Student: The target is a bacterial ABM domain-containing protein: MVGFEILVKIEPEKRAEFLQAFEMFKQIDRQNDSRIDLELFEEVQGPNTFLWMEHWDNGESLSSYYSNNKFISMMGAIEVLGQLIHKRSFKISKENEHA

The starting antibody Fv, numbered sequentially along each chain, is: VH: EVKLEESGGGLVQPGGSMKLSCAASGFDFSDTYMDWVRQSPEKGLEWVAEIESKSYGYAIHYAESVKGRFTVSRDDSKSSVYLQMNSLRAEDTGIYYCSGGSSQYWGQGTLVTVSA VL: QVVLTQSPGIMSASPGEKVTITCSASSSVLDMYWFQQKPGTSPKLWIYSYGFLASGVPARFRGSGSGTSYSLTISRMEAEDAATYYCQQDGEDSRTFGGGTKLEIK

Co-folded model of the target and the binder:
């Protein structure tokens, strides 16, 4: 299982616009069977700081998703409405190696 | 203004030890994974190690070439990351950078020379 | 561990030429980054997640690719684009860089 996290800080005056854009993105982008989940969290002690996290069942599908026009458009919206603080792809943490 | 500042480099003999430090400011250090990257004329850029934020349990990963010899650590209260290097070899010679913010921020580097 | 092979190792281009630098992976990668480095400076993030330009990067740059085959393209070479470019993959529990491509202005 693979995924990504994107941490963004949204300008306070742009909060409503961001939430609306993200909700529209979620509705339009419901067509991929390889996506396991999509969550948007807001930090309790950091208002207008949001964590966008997705889990996918394979890396090939996630790699194709990064080139998808809907994903690209949402990243572009983040650049207009706020600031990208952190983006990374990850595998689910492995405490034990395959023997 | 984001700053990463490496320190602790210098000349060391093969088999010796050295500890590098990286002090960070101007971004939310505690929410960001940090990594060490080294550079030499022979190998170019080479990733060395990473340490995750608290949210990911401070998980650590090493390049195969340094496993068992190098230890990465962080102190969130000091916004600092460290690299303890033991059993140093000539091939460990290079400029060591710390990097953060998904590779958006880089320090100036600190030179490590391993020579008899 | 994934090995990245950049091609060419060194190239020259005249102002206005299209430039393409390639990065081939020994196995599929999860994410691909590109860095620009000029002599005496630290690397700069140039392209992240295949095709997203880092802040301040001119629109003449493009990243593309998937699976094991990736490229960085400059639509029209400019003198300031002369630098060494590195690809970096982000994979399972490690990251690797390509060997670099030195791009020179004619």
């Amino acid at each position: 299982m693979v995924g990504f996290e994107i941490l963004v800080k949204i300008e306070p005056e742009k909060r409503a616009e961001f939430l609306q854009a993200f909700e529209m993105f979620k509705q339009i982008d419901r067509q991929n069977d390889s996506r396991i989940d999509l969550e948007l969290f807001e930090e309790v002690q950091g208002p207008n700081t949001f964590l966008w996290m997705e889990h996918w069942d394979n890396g090939e599908s996630l790699s194709s998703y990064y080139s998808n026009n809907k994903f690209i458009s949402m990243m572009g919206a983040i650049e207009v409405l706020g600031q990208l603080i952190h983006k990374r792809s990850f595998k689910i943490s492995k405490e034990n190696e395959h023997a | 203004e984001v700053k990463l500042e490496e320190s602790g480099g210098g000349l060391v003999q093969p088999g010796g030890s050295m500890k590098l430090s990286c002090a960070a400011s101007g971004f939310d250090f505690s929410d960001t994974y940090m990594d060490w990257v080294r550079q030499s004329p022979e190998k170019g850029l080479e990733w060395v190690a990473e340490i995750e934020s608290k949210s990911y349990g401070y998980a650590i990963h090493y390049a195969e070439s340094v496993k068992g010899r190098f230890t990465v650590s962080r102190d969130d209260s000091k916004s600092s990351v460290y690299l303890q290097m033991n059993s140093l070899r000539a091939e460990d010679t290079g400029i060591y950078y710390c990097s953060g913010g998904s590779s958006q921020y880089w320090g100036q580097g600190t030179l490590v020379t391993v020579s008899a | 561990q994934v090995v990245l092979t950049q091609s060419p190792g060194i190239m020259s281009a005249s102002p206005g030429e299209k430039v393409t630098i390639t990065c081939s992976a020994s196995s599929s990668v999860l994410d691909m980054y590109w860095f620009q480095q000029k002599p005496g400076t630290s690397p700069k993030l140039w392209i992240y997640s295949y095709g997203f330009l880092a802040s301040g990067v001119p629109a003449r740059f493009r990243g593309s690719g998937s699976g094991t085959s990736y490229s960085l393209t400059i639509s029209r070479m400019e003198a300031e684009d002369a630098a060494t470019y590195y690809c970096q993959q982000d994979g399972e529990d490690s990251r690797t860089f390509g060997g670099g491509t030195k791009l020179e202005i004619k």

Tutor: The structures and effects I describe come from a prediction model, not measurement, so real binding may differ.

Student: Is the VH Y33F variant worse at binding than the starting sequence?

Tutor: No, it's predicted to be better, and it becomes the parent sequence. This CDR-H1 ring lies against target H86 and R88 with or without its hydroxyl, which therefore looks dispensable. Elsewhere, VH D28 gains a salt bridge to target K9 and VH Q104 meets target L84, while VL loses some packing with target K87 and F71.

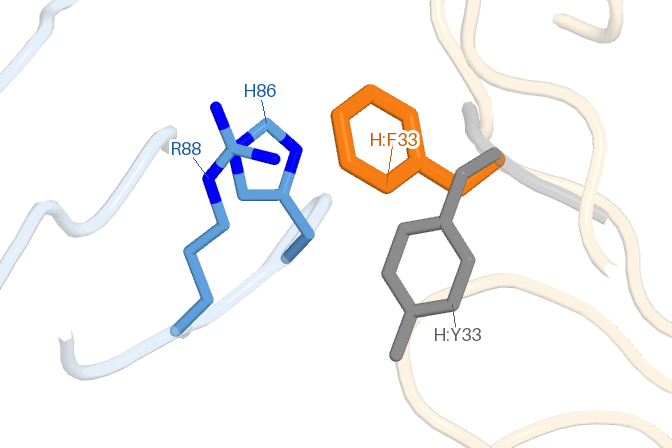
VH Y33F beside target H86 and R88, with the old side chain in gray overlaid on the new pose, the new one orange and the target blue. Each close-up shows one of several predicted models, with close polar atoms joined by dashes; the text goes by what most predictions agree on, which may be fewer bonds.

Student: Does VH Y56R tend to improve or spoil binding?

Tutor: It's expected to spoil it, so we keep the tyrosine. In CDR-H2, that residue hydrogen-bonds to target E5 and rests against E5, H86 and R88. Arginine might pair with the glutamate, but it would also bring positive charge near target R88. The variant has no reliable pose, so that explanation is tentative.

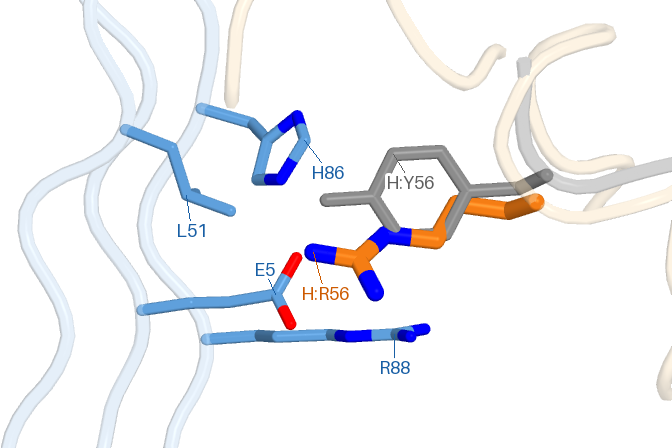
VH Y56R, overlaid on the parent pose, near target E5, H86 and R88.

Student: Does VH Y56F with VL V29K retain less affinity than the parent sequence?

Tutor: Yes, far less is predicted, and the complex can't be placed with confidence. Phenylalanine lacks the hydroxyl for bonding to target E5. VL V29 has no steady target contact, though lysine could disturb its loop, CDR-L1. Either change might be responsible.

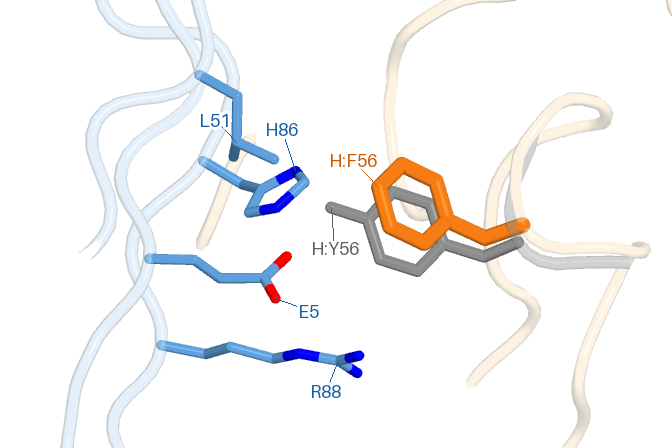
VH Y56F, overlaid on the parent pose, near target E5, H86 and R88.

Student: I'm worried VL L30F might wreck binding. Should I be?

Tutor: Yes, binding is predicted to worsen sharply. The CDR-L1 leucine nestles against V2, S89 and F90 on the target's strands. Phenylalanine gives no dependable pose; perhaps a rigid ring doesn't fit where the branched chain does.

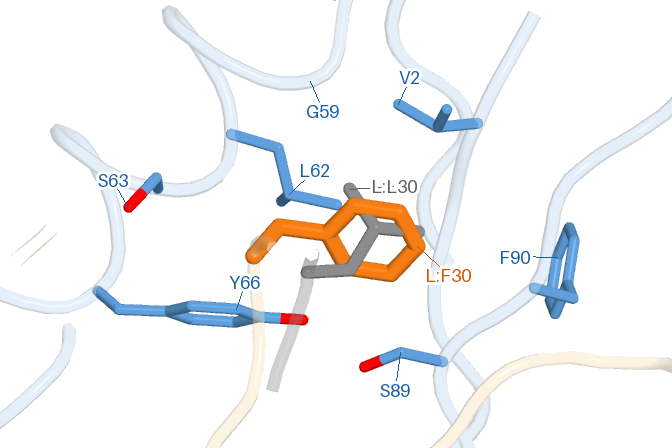
VL L30F with target V2, S89 and F90.

Student: Does VL L30W cost us anything in binding?

Tutor: Yes, a great deal in the model, again without a trustworthy pose. Both aromatics are hydrophobic and both fare badly, suggesting that size and shape matter beside target V2 and F90. Leucine stays.

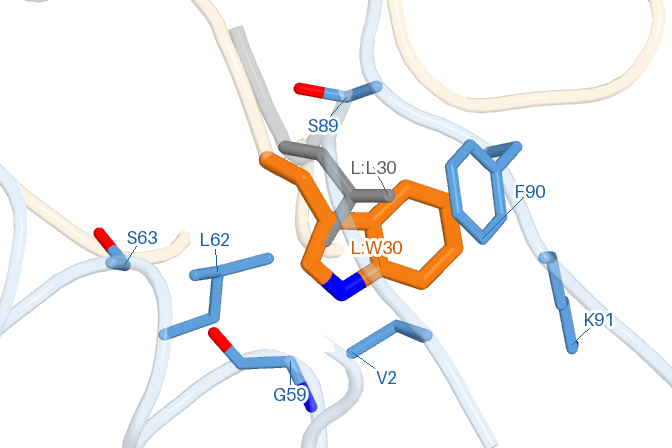
VL L30W with target V2, S89 and F90.

Student: Could you say whether VH Y56V with VL D31Y is favourable?

Tutor: No, it's computed to be very unfavourable, and the pose is uncertain. Valine can't reproduce the tyrosine's bond to target E5. In CDR-L1, the change removes an aspartate that forms a salt bridge with target K87 and a hydrogen bond with S89. I can't separate those costs.

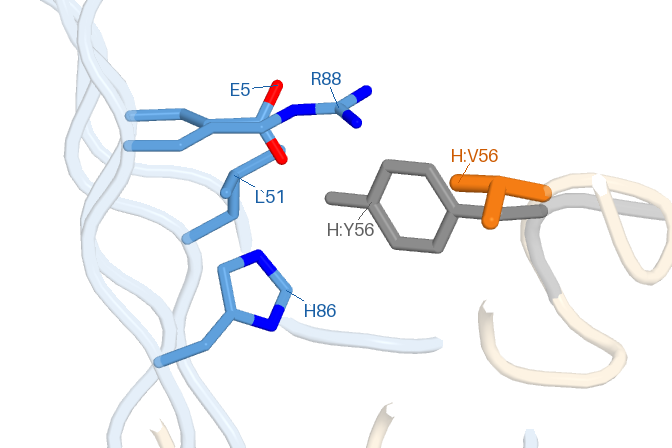
VH Y56V, overlaid on the parent pose, near target E5, H86 and R88.

Student: Is VL F52V worse at binding than the parent sequence?

Tutor: No, it's predicted to be far better, and we carry it forward. The CDR-L2 phenylalanine touches target I72, M75 and G76; valine keeps the first two. Meanwhile, VL D31 gains packing with target Y66, and VL S49 with target K87. A smaller hydrophobic group may let the neighbouring loops settle closer.

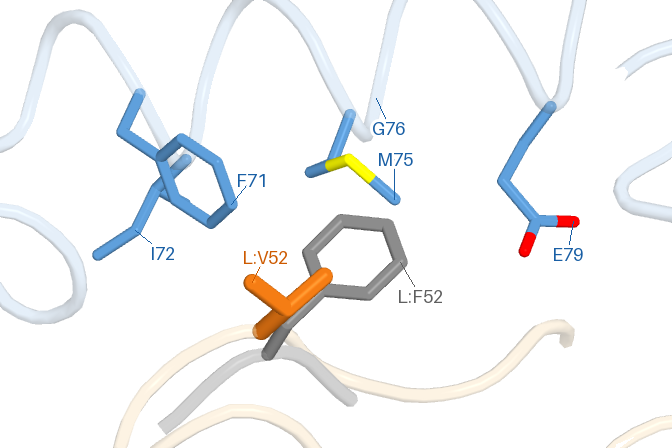
VL F52V with target I72, M75 and G76.

Student: Would VL Y48R improve or spoil binding?

Tutor: It should spoil it, according to the prediction. This framework tyrosine covers target M75 and L84 and hydrogen-bonds to E79. Arginine only grazes the hydrophobic pair and makes no salt bridge with the glutamate. The ring seems to suit that surface better, so it remains.

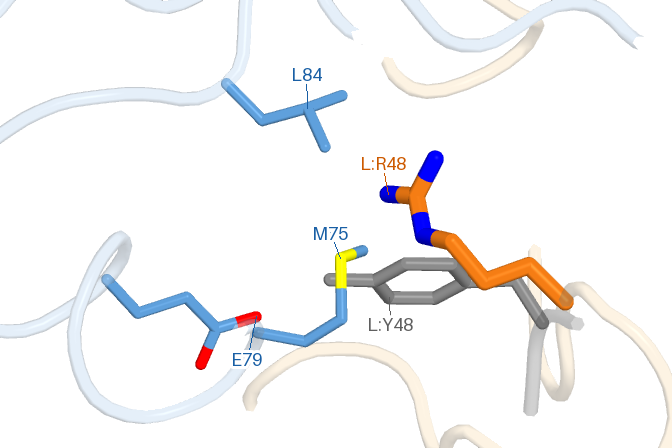
VL Y48R with target M75, E79 and L84.

Student: Does VL S28D with VL Y50R retain less affinity?

Tutor: Yes, much less is expected. In CDR-L1, the serine brushes target K91, while aspartate finds no steady partner. In CDR-L2, the tyrosine lies against target S63 and Y66; arginine hydrogen-bonds to S63's side chain and backbone and touches Y66 and S67. Those contacts don't explain the drop, and neither change is tested alone.

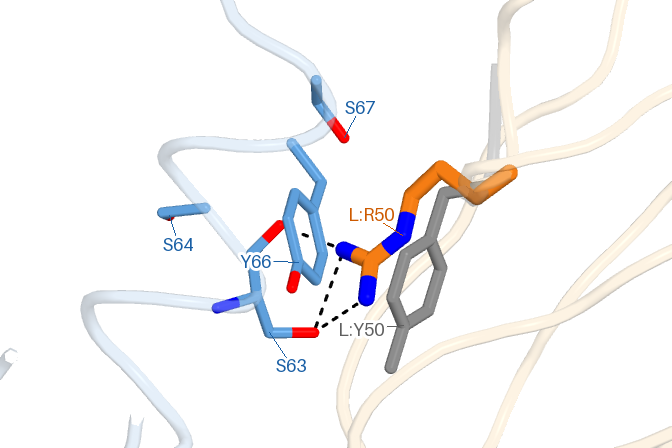
VL Y50R with target S63, Y66 and S67.

Student: Should I worry about VL Y50Q?

Tutor: No, it seems to leave predicted binding about the same. Glutamine hydrogen-bonds to target S63 and still lies against Y66, so a ring appears optional here. Gains elsewhere, including VL L30 meeting target G59, come with losses, including the bond from VL Y48 to target E79. The parent sequence is unchanged.

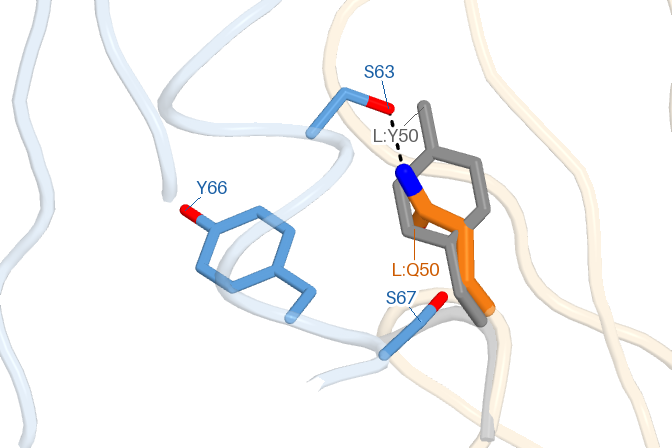
VL Y50Q with target S63, Y66 and S67.

Student: Does VH S102D with VL S49Q cost us anything?

Tutor: Yes, the modelled loss is large. In CDR-H3, aspartate keeps the serine's contact with target H86 and its bond to the K87 backbone. In CDR-L2, glutamine trades target Y66 for F71 and loses the serine's hydrogen bond to K87. VH Y56 also leaves target R88, although VH E50 gains a salt bridge there. Both serines may occupy tight spaces, but I can't apportion blame.

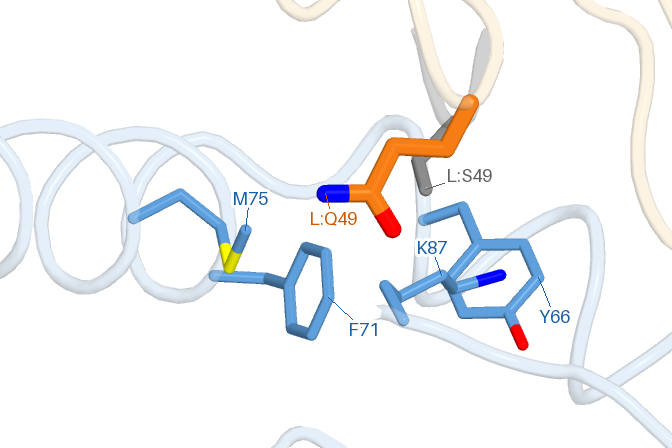
VL S49Q with target Y66, F71 and K87.

Student: Is VH S102A with VL S49T a favourable pair?

Tutor: No, it's predicted to be strongly unfavourable. Alanine touches target L84 and H86 and bonds backbone to backbone with I85, while threonine touches target F71 and K87. Both serines' hydrogen bonds to K87 disappear, and VH Y56 loses target E5 and R88. Even these modest changes seem, together, to shift the interface.

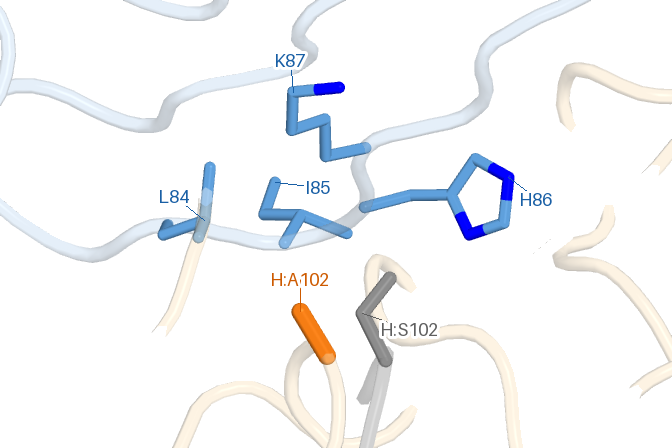
VH S102A with target L84, I85, H86 and K87.

Student: Is VH F33T worse at binding than the parent sequence?

Tutor: Yes, far worse in the prediction. Phenylalanine leans on target H86, whereas threonine holds no steady contact, and the bridge from VH D28 to target K9 goes too. This position apparently needs a ring's reach, even though it can spare the hydroxyl.

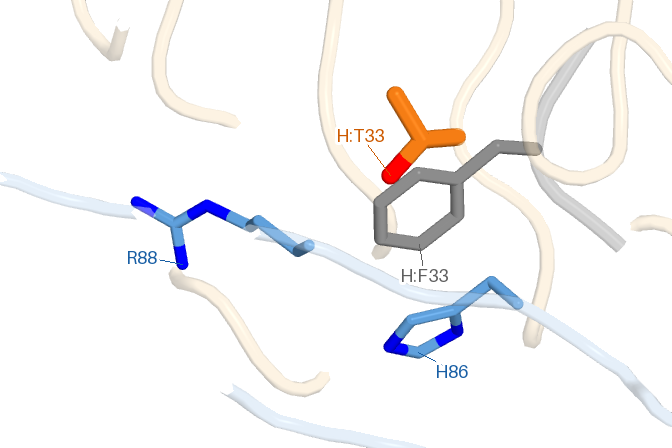
VH F33T with target H86 and R88.

Student: Does VH S102E tend to help or hurt?

Tutor: It's expected to hurt badly. Glutamate keeps the serine's contacts and adds packing with target K87, but no salt bridge. VH Y56 loses target R88, VH Q104 loses target L84, and VL D31 loses target Y66. The same losses accompany the pair containing VH S102D, suggesting that an acid here unsettles its neighbours.

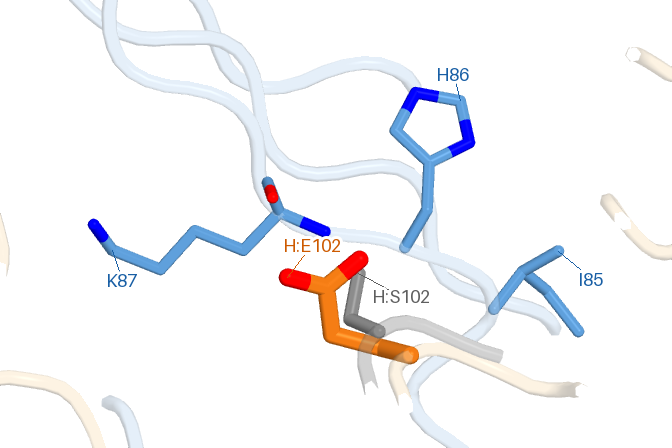
VH S102E with target I85, H86 and K87.

Student: Does VL Y50N with VL G51A retain less affinity?

Tutor: No, it's predicted to hold more, and it becomes the parent sequence. Asparagine keeps the tyrosine's contact with target Y66 and hydrogen-bonds to the S63 backbone. The glycine only skims target I72, whereas alanine rests on S67. VL L30 also gains a backbone bond to target S63, and VL Y33 bonds to the backbone of target K87, though VL V52 leaves target I72. Compact residues may fit this helix well, but the credit belongs to the pair.

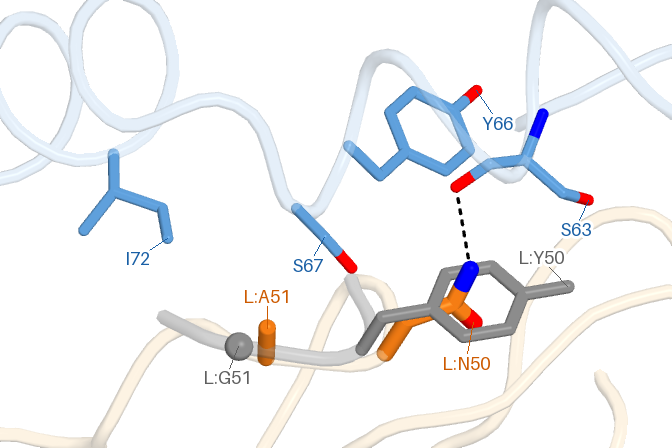
VL Y50N and G51A with target S63, Y66, S67 and I72.

Student: Might VH G101I with VL S49F wreck binding?

Tutor: Binding is predicted to worsen, so we leave both out. In CDR-H3, isoleucine presses on target I85, which glycine hardly reaches. Phenylalanine touches target I6, Y66, F71 and K87 but gives up the serine's hydrogen bond to K87. VH Y56 and VH S102 both lose target H86. The added bulk may displace useful contacts, though either change could be the cause.

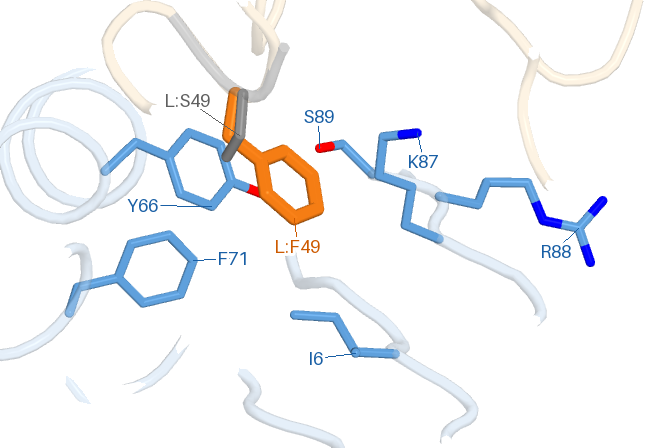
VL S49F with target I6, Y66, F71 and K87.

Student: Does VL D31E cost us anything?

Tutor: No, modelled binding holds about level. Glutamate preserves the salt bridge with target K87, the hydrogen bond with S89 and the packing with Y66. Charge seems to matter more than length. With no clear gain, aspartate stays.

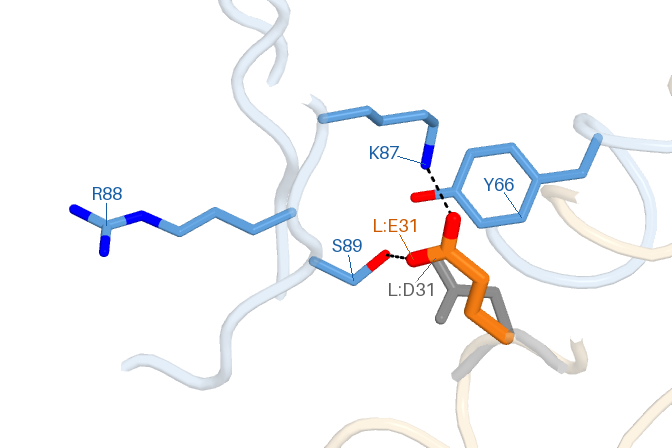
VL D31E with target Y66, K87 and S89.

Student: Which candidate is best overall?

Tutor: The one combining VH Y33F with VL Y50N, G51A and F52V. It has a confidently modelled interface and is predicted to bind far better than the start.

Its sequence is: VH: EVKLEESGGGLVQPGGSMKLSCAASGFDFSDTFMDWVRQSPEKGLEWVAEIESKSYGYAIHYAESVKGRFTVSRDDSKSSVYLQMNSLRAEDTGIYYCSGGSSQYWGQGTLVTVSA VL: QVVLTQSPGIMSASPGEKVTITCSASSSVLDMYWFQQKPGTSPKLWIYSNAVLASGVPARFRGSGSGTSYSLTISRMEAEDAATYYCQQDGEDSRTFGGGTKLEIK

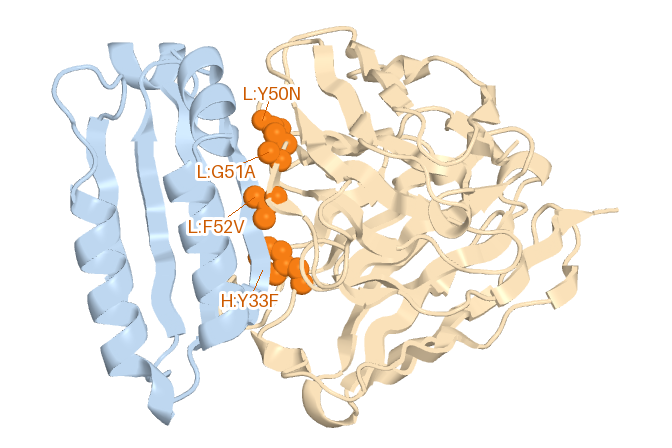
The final complex, with the target pale blue, the binder pale orange and the changed side chains as orange spheres.

Student: What does this target want from a binder?

Tutor: Along its strands, the predictions favour phenylalanine at VH 33 and tyrosine at VH 56 against target H86 and R88, with the tyrosine also bonding to E5. They favour leucine at VL 30 beside target V2 and F90. Acids complement the target's positive residues: VH D28 and D31 at K9, VH E52 at R88, and either acid at VL 31 at K87. Serines at VH 102 and VL 49 supply hydrogen bonds to target K87, though the latter is only ever changed in pairs.

Along its helices, they favour tyrosine at VL 48 over target M75 and nearby strand residue L84, a small hydrophobe at VL 52, and asparagine with alanine at VL 50 and 51 beside target S63, Y66 and S67.

They argue against aromatics at VL 30, threonine at VH 33, glutamate at VH 102, and arginine at VH 56 or VL 48. Extra contacts seem to help only when the surrounding fit survives.